Substitutions in a nanobody against a putative quinol monooxygenase

The target is a putative quinol monooxygenase from Microbacteriaceae.

Target sequence: MTSAHQGQQKILFAEFTARRGHEEEVNELLIGLTQQVRQEPGCVAFLPHRLAENAAKFFVYEIYRDDAAFEQHISAPYGLEFNTRLTPLIEEDASQLTWLRSIE

Starting nanobody, numbered sequentially rather than by an antibody scheme: QVQLQESGGGLVQAGGSLRLSCAASGSTDSIIYMGWYRQAPGKEREFVAGIYLRFGKSYADSVKGRFTISRDNDTVYLQMNSLKPEDTAVYYCAANTSSSTDYEDNPDYWGQGTQVTVSS

Predicted complex (target, then binder):
Amino acid sequence: MTSAHQGQQKILFAEFTARRGHEEEVNELLIGLTQQVRQEPGCVAFLPHRLAENAAKFFVYEIYRDDAAFEQHISAPYGLEFNTRLTPLIEEDASQLTWLRSIE
Amino acid sequence: QVQLQESGGGLVQAGGSLRLSCAASGSTDSIIYMGWYRQAPGKEREFVAGIYLRFGKSYADSVKGRFTISRDNDTVYLQMNSLKPEDTAVYYCAANTSSSTDYEDNPDYWGQGTQVTVSS
């Protein structure tokens, strides 16, 4: 098997910080989103976390197969609904995205 | 084809605020990413902020907490607060469509730029 030239995988992480008293509500919203995102044919990984030293801060590691998979993901109705419900519960103005490049 | 037109630049004292706008026209239905970049004299163009439809946003570390990107239909905005002399630059709007492979790194479409000057 040769190394795949799937150099178009979209790899990122998303962060957001629950407002005080809303940590568990954000947690539950994210659990629900995770179940739906993992059913997307183009989702390679969707791994939600809370920081061990700051349980109000969430970190989600995400991989999509290609540009089309990512574009389908960001257009999904359940994702738009999640972001609408998320925004008033977090400190930031939206999910904070950081793109990654594989070092291999 | 997508065309981008920036506006809202100007001269402001340190600590002040400005709001930049970028209107997109043409084949705008395929735009999935819009962003702001800046280029100071003698420096390379650098990323400032980006927005991916209604999914999420990204910011350069140097502007986090001070700048806010937002979008209304085919217009993207950059609200710049607590401005510093180091923010002085020509600010460019950029966009990528659904076939792009390098959203923030190498946008396909660019505006002409608008000058922001922050005096100390």

All structures and binding effects here are computed predictions, not measurements.

Design 1. The binder receives I32T in CDR1 and E104L in CDR3. I32 rests against target E71, while E104 contacts and hydrogen-bonds to target W99. With both substitutions, the design is predicted to bind less well than the baseline, the best design so far. Both positions still touch their partners, but leucine cannot form the hydrogen bond, and binder Y103 loses target F70 and its bond to E71. The lost bonds may matter, though neither substitution is isolated.

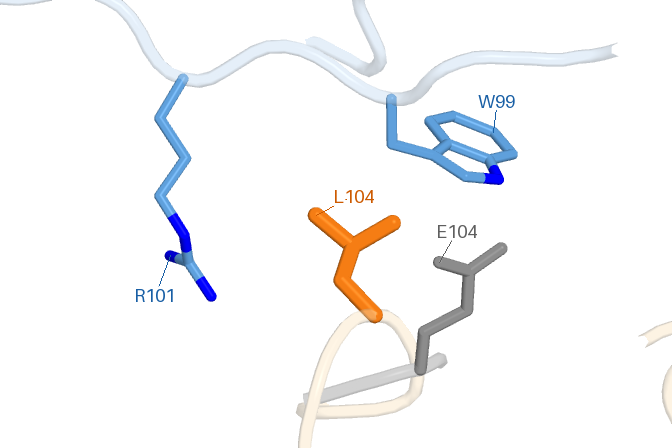
Binder E104L near target W99 and R101, with the old side chain gray, the new one orange and target residues blue. In every panel, a dashed line is a polar contact in that particular model; the text goes by what most predictions agree on, which may be fewer bonds.

Design 2. F55P replaces a CDR2 phenylalanine that nestles among target L12, F70, H73, I74 and L97 and hydrogen-bonds to N83 through its backbone. Computed binding is far weaker, and no reliable binding arrangement emerges. Proline restricts the backbone and lacks an amide hydrogen, so it may distort this loop.

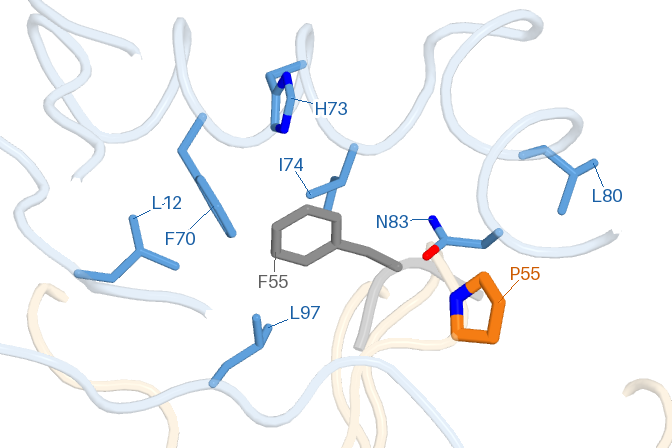
Binder F55P with target L12, F70, H73, I74, N83 and L97.

Design 3. K57R changes a CDR2 lysine that lies against target D93 and A94, forms a salt bridge with D93, and pairs its backbone with S95 and L97. Predicted binding worsens sharply. Arginine keeps all these interactions, and only the contact between binder Y103 and target W99 disappears. The contacts do not explain so large a drop.

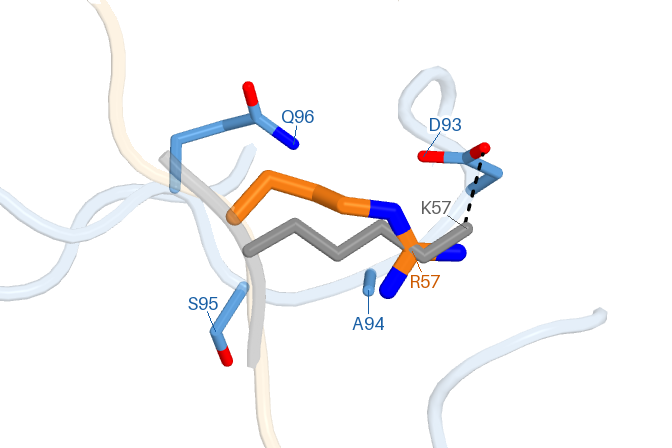
Binder K57R beside target D93, A94, S95 and Q96.

Design 4. L53G removes a CDR2 side chain that touches target I74. Per the model, recognition of the target probably stays intact. Glycine makes no lasting contact, suggesting that the leucine adds little here. The baseline keeps L53.

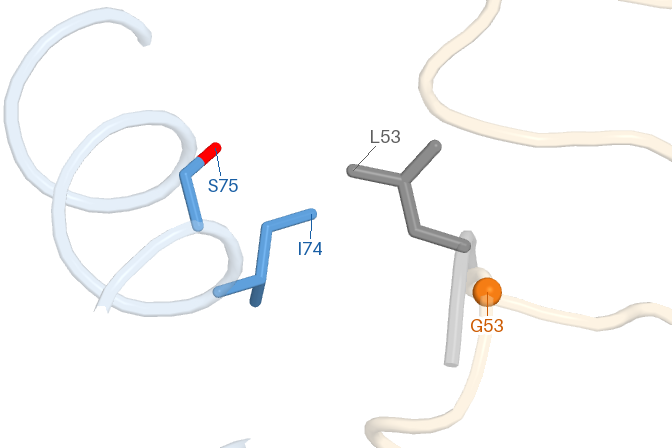
Binder L53G near target I74 and S75.

Design 5. F55Q is paired with T101E in CDR3. Binder F55 occupies the largely hydrophobic patch around target F70 and I74, and the T101 backbone bonds to target K10. The baseline is expected to remain the better binder. Q55 touches target I74 and N83 and bonds to the I74 backbone, but gives up the rest of the patch. E101 only grazes target H5 and K10, and binder R54 loses target L80 and N83. Any of these losses could contribute.

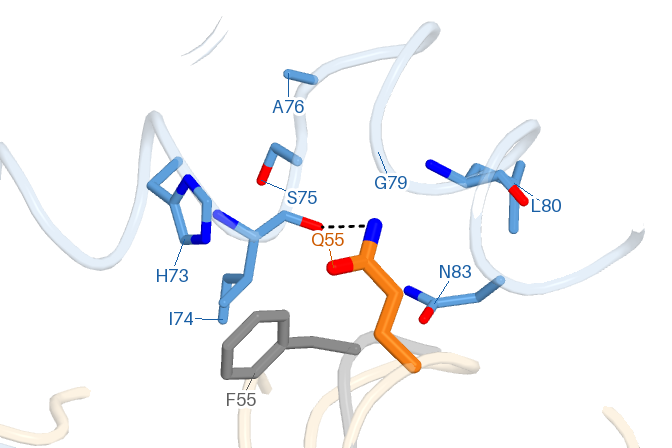
Binder F55Q with target H73, I74, L80 and N83.

Design 6. S58F puts an aromatic ring in place of a small CDR2 serine that touches target L97. The calculation gives much weaker binding. F58 reaches target L97, T98 and W99, but binder Y52 loses L97 and its hydrogen bond to W99, shifting toward I74, which binder L53 releases. The ring appears to gain its contacts by crowding its neighbors.

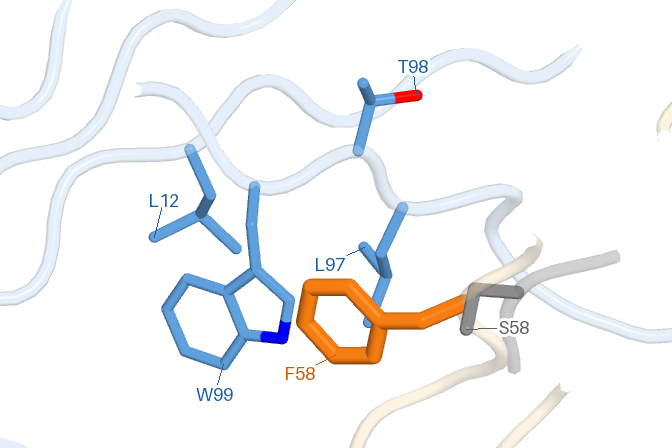
Binder S58F with target L12, L97, T98 and W99.

Design 7. Y59G removes a CDR2 tyrosine that hydrogen-bonds to target D93 and leans on Q96. The predicted verdict is poorer binding. Glycine holds neither partner, and binder R54 also loses target L80. The tyrosine probably helps by offering both a hydroxyl and a broad surface.

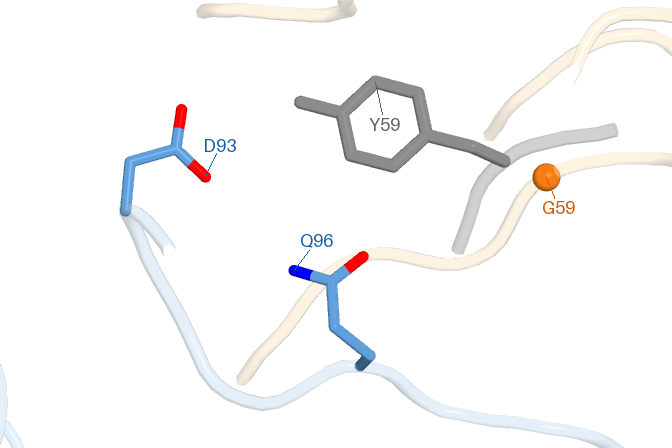
Binder Y59G near target D93 and Q96.

Design 8. F55L substitutes a smaller hydrophobic side chain for the binder ring that spans target L12, F70, H73, I74 and L97. The model suggests that this impairs recognition. Leucine retains only I74 and the backbone bond to target N83, while binder I32 gains a contact with I74. In this baseline, leucine may hold the loop in a similar position while filling less of the patch.

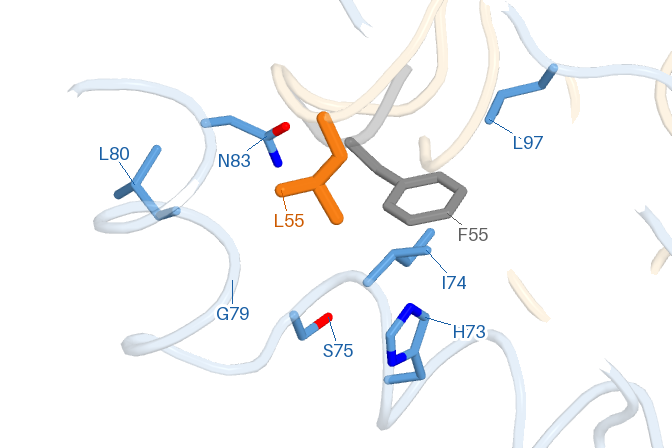
Binder L55, from F55L, with target H73, I74, N83 and L97.

Design 9. I32V shortens the CDR1 side chain beside target E71 by one carbon. The design is predicted to match the baseline. Valine still reaches E71, so the extra carbon seems dispensable, although binder F55 loses target L12. The baseline is unchanged.

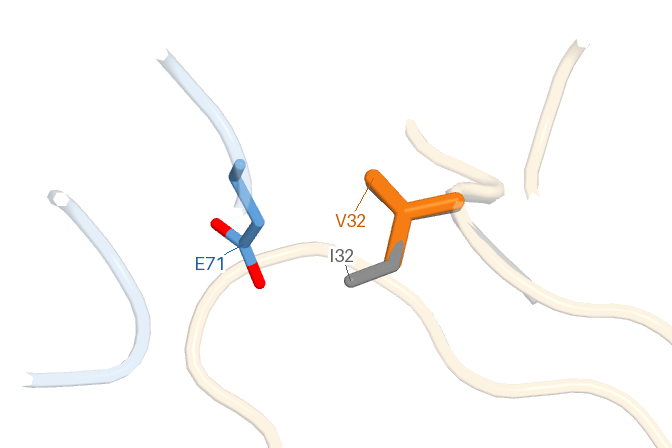
Binder I32V beside target E71.

Design 10. F55M and E104V replace the binder's ring in the target F70 patch and its hydrogen-bond partner for target W99. Binding is computed to be weaker. M55 keeps only target I74 and the backbone bond to N83, and V104 scarcely reaches W99. Binder T101 loses its bond to target K10, and binder D102 approaches the like-charged target D67. Lost contacts and repulsion are plausible causes, but the two substitutions cannot be separated.

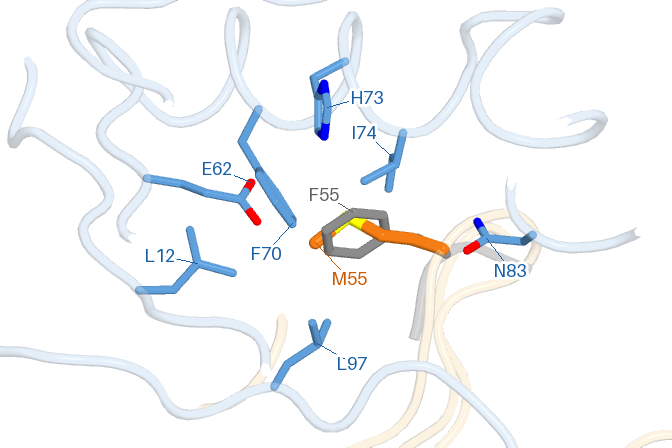
Binder F55M with target L12, F70, H73, I74 and L97.

Design 11. R54N changes a CDR2 arginine that touches target L80 and bonds through its backbone to N83. Predicted binding improves, and this design becomes the baseline. Asparagine keeps both interactions, so the contacts do not explain the gain. A short, neutral side chain may sit more comfortably by the hydrophobic L80 than a long, charged one.

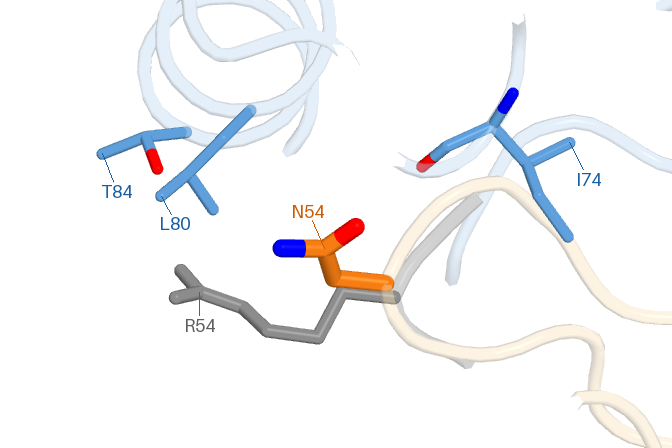
Binder R54N near target I74, L80 and T84.

Design 12. D29S removes a negative charge from a CDR1 position with no persistent target contact. According to the model, recognition is probably unaffected. Serine also stays clear of the target, which likely accounts for the indifference. The baseline keeps D29.

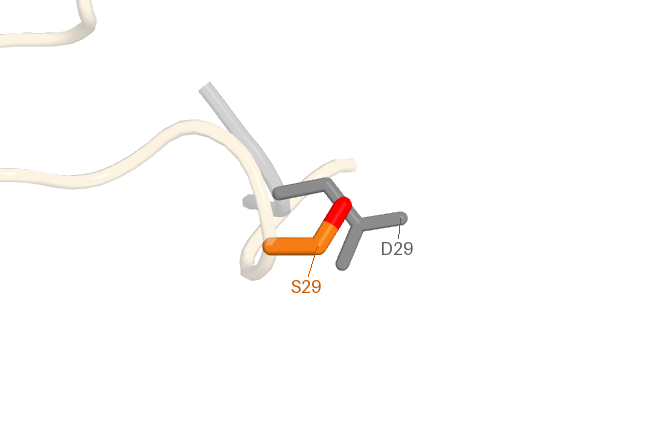
Binder D29S, with no target residue close enough to be drawn.

Design 13. I32V is combined with S99N in CDR3. Binder I32 lies against target E71, which binder S99 only brushes. The pair is predicted to outperform the baseline, and both substitutions are carried forward. V32 keeps its contact, and N99 adds a backbone hydrogen bond to E71. Since I32V alone made little difference earlier, S99N is the likelier contributor, though it is not tested alone.

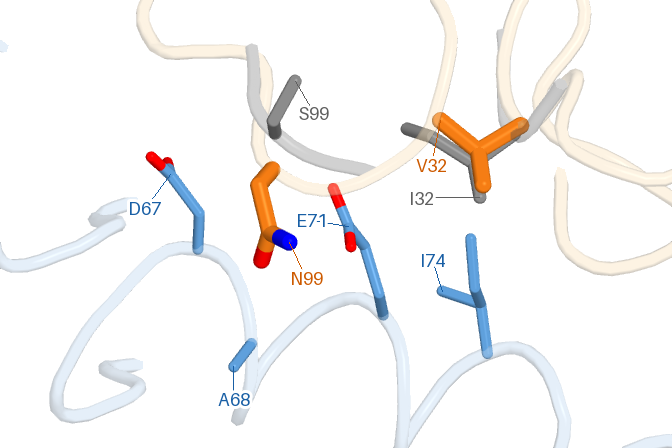
Binder I32V and S99N with target D67, A68, E71 and I74.

Design 14. F55G removes the binder side chain that contacts target L12, F70, H73, I74 and L97, at a position whose backbone bonds to N83. Computed binding is tighter, making this the new baseline. G55 only skims target L80, N83 and A94. However, binder N54 moves from L80 to target I74, adding a backbone-to-backbone hydrogen bond, and binder L53 gains target S75. Binder T101 and Y103 lose their bonds to target K10 and E71. Without the ring, CDR2 apparently settles differently against the helix. The earlier replacements at position 55 all had R54 beside them, so the benefit may depend on N54.

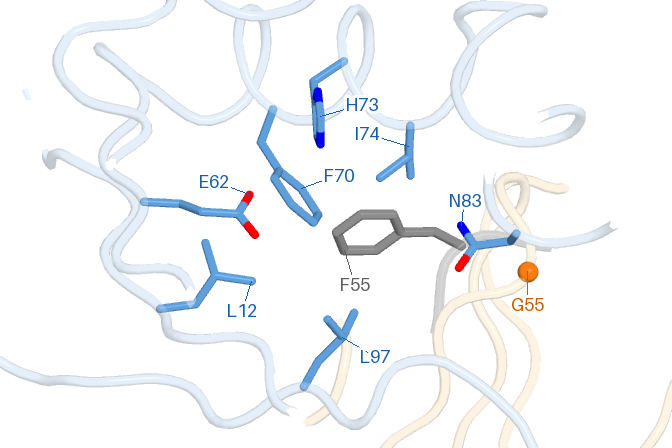
Binder F55G with target L12, F70, H73, I74, N83 and L97.

Design 15. G55N adds a small polar side chain where the binder's glycine lightly touches target L80, N83 and A94. Predicted binding holds steady. Asparagine makes similarly faint contacts, plus one with target T87. Glycine therefore seems not to be essential to this arrangement, though it stays in the baseline.

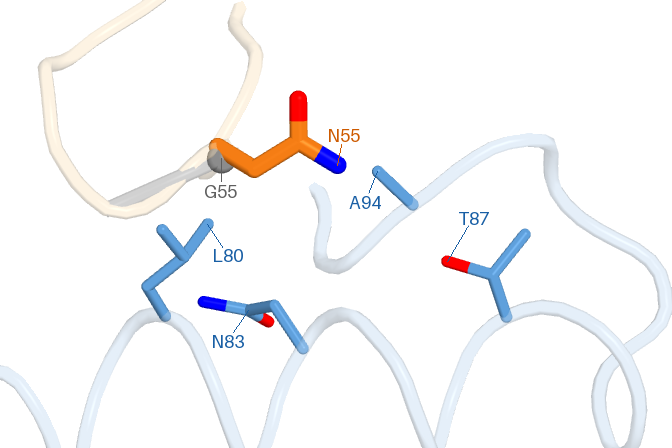
Binder G55N near target L80, N83, T87 and A94.

Design 16. Y59R is paired with S100P in CDR3. Binder Y59 bonds to target D93 and lies against D93 and Q96, while S100 grazes target D67 and E71. The model indicates that the pair probably impairs recognition. R59 bonds to Q96 but leaves D93, and P100 remains peripheral. Binder T68 also loses target D93, T101 loses target D67, and S58 trades its hydrogen bond to target L97 for simple contact, although binder Y103 gains target I74. Losing D93 echoes Y59G, but the proline may share responsibility.

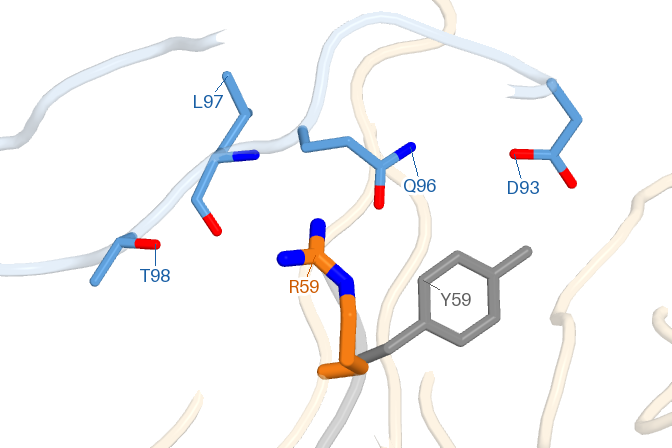
Binder Y59R with target D93, Q96, L97 and T98.

Design 17. K57R is combined with S98G in CDR3. Binder K57 holds target D93 and A94 and pairs with the S95 and L97 backbone, while S98 hydrogen-bonds to target E71. The baseline is predicted to bind better. R57 keeps the salt bridge and backbone pairing, but it and binder T68 fit less closely against D93, and G98 loses the E71 bond. Binder V32 and Y103 gain target I74 and W99, respectively. Either substitution could be costly, and K57R already fared poorly alone.

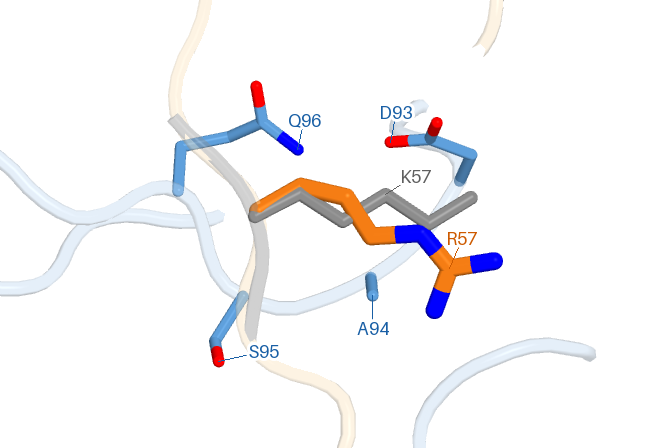
Binder K57R alongside target D93, A94, S95 and Q96.

Design 18. G56I adds a branched side chain at a CDR2 glycine that sits loosely by target N83, S95 and L97. Computed binding is essentially unaltered. Isoleucine makes firmer contact with S95 and L97, but any benefit may be offset by lost backbone freedom. The baseline keeps G56.

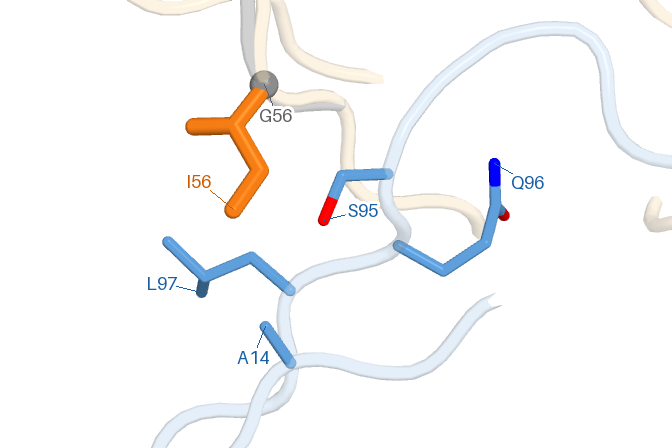
Binder G56I with target A14, S95, Q96 and L97.

The best overall is design 14, which carries I32V, R54N, F55G and S99N. It is predicted to bind far better than the starting nanobody, with a confidently modelled interface.

Final sequence: QVQLQESGGGLVQAGGSLRLSCAASGSTDSIVYMGWYRQAPGKEREFVAGIYLNGGKSYADSVKGRFTISRDNDTVYLQMNSLKPEDTAVYYCAANTSNSTDYEDNPDYWGQGTQVTVSS

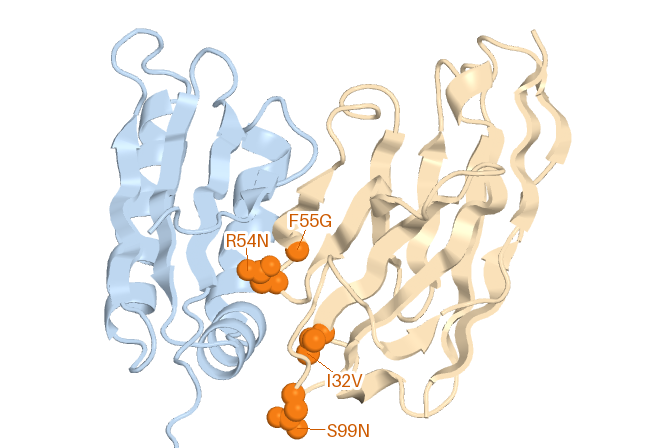
The final complex, with the target pale blue, the binder pale orange and side chains that differ from the start shown as orange spheres.

The predictions favor a binder whose CDR2 grips the target stretch from D93 to W99. Binder K57 supplies a salt bridge and backbone pairing, a small S58 bonds to the target L97 backbone, Y59 bonds to target D93, and Y52 covers target F70, L97 and W99. Against the target helices, they favor a short, neutral N54 bonding through its backbone to target I74 and N83, followed by glycine or asparagine at binder position 55. Target E71 is met by binder V32 and by hydrogen bonds from S98 and N99. Binder Y103, E104 and D105 complete the interface at target F70, W99 and R101, respectively.

In the binder, the predictions argue against proline at 55, a bulky ring at 58, arginine at 57 and removal of the tyrosine at 59. Leucine at 55 is also disfavored, at least beside R54, and hydrophobic replacements at 104 are doubtful, having been tested only in pairs. Positions 29, 53 and 56 tolerate the substitutions tried.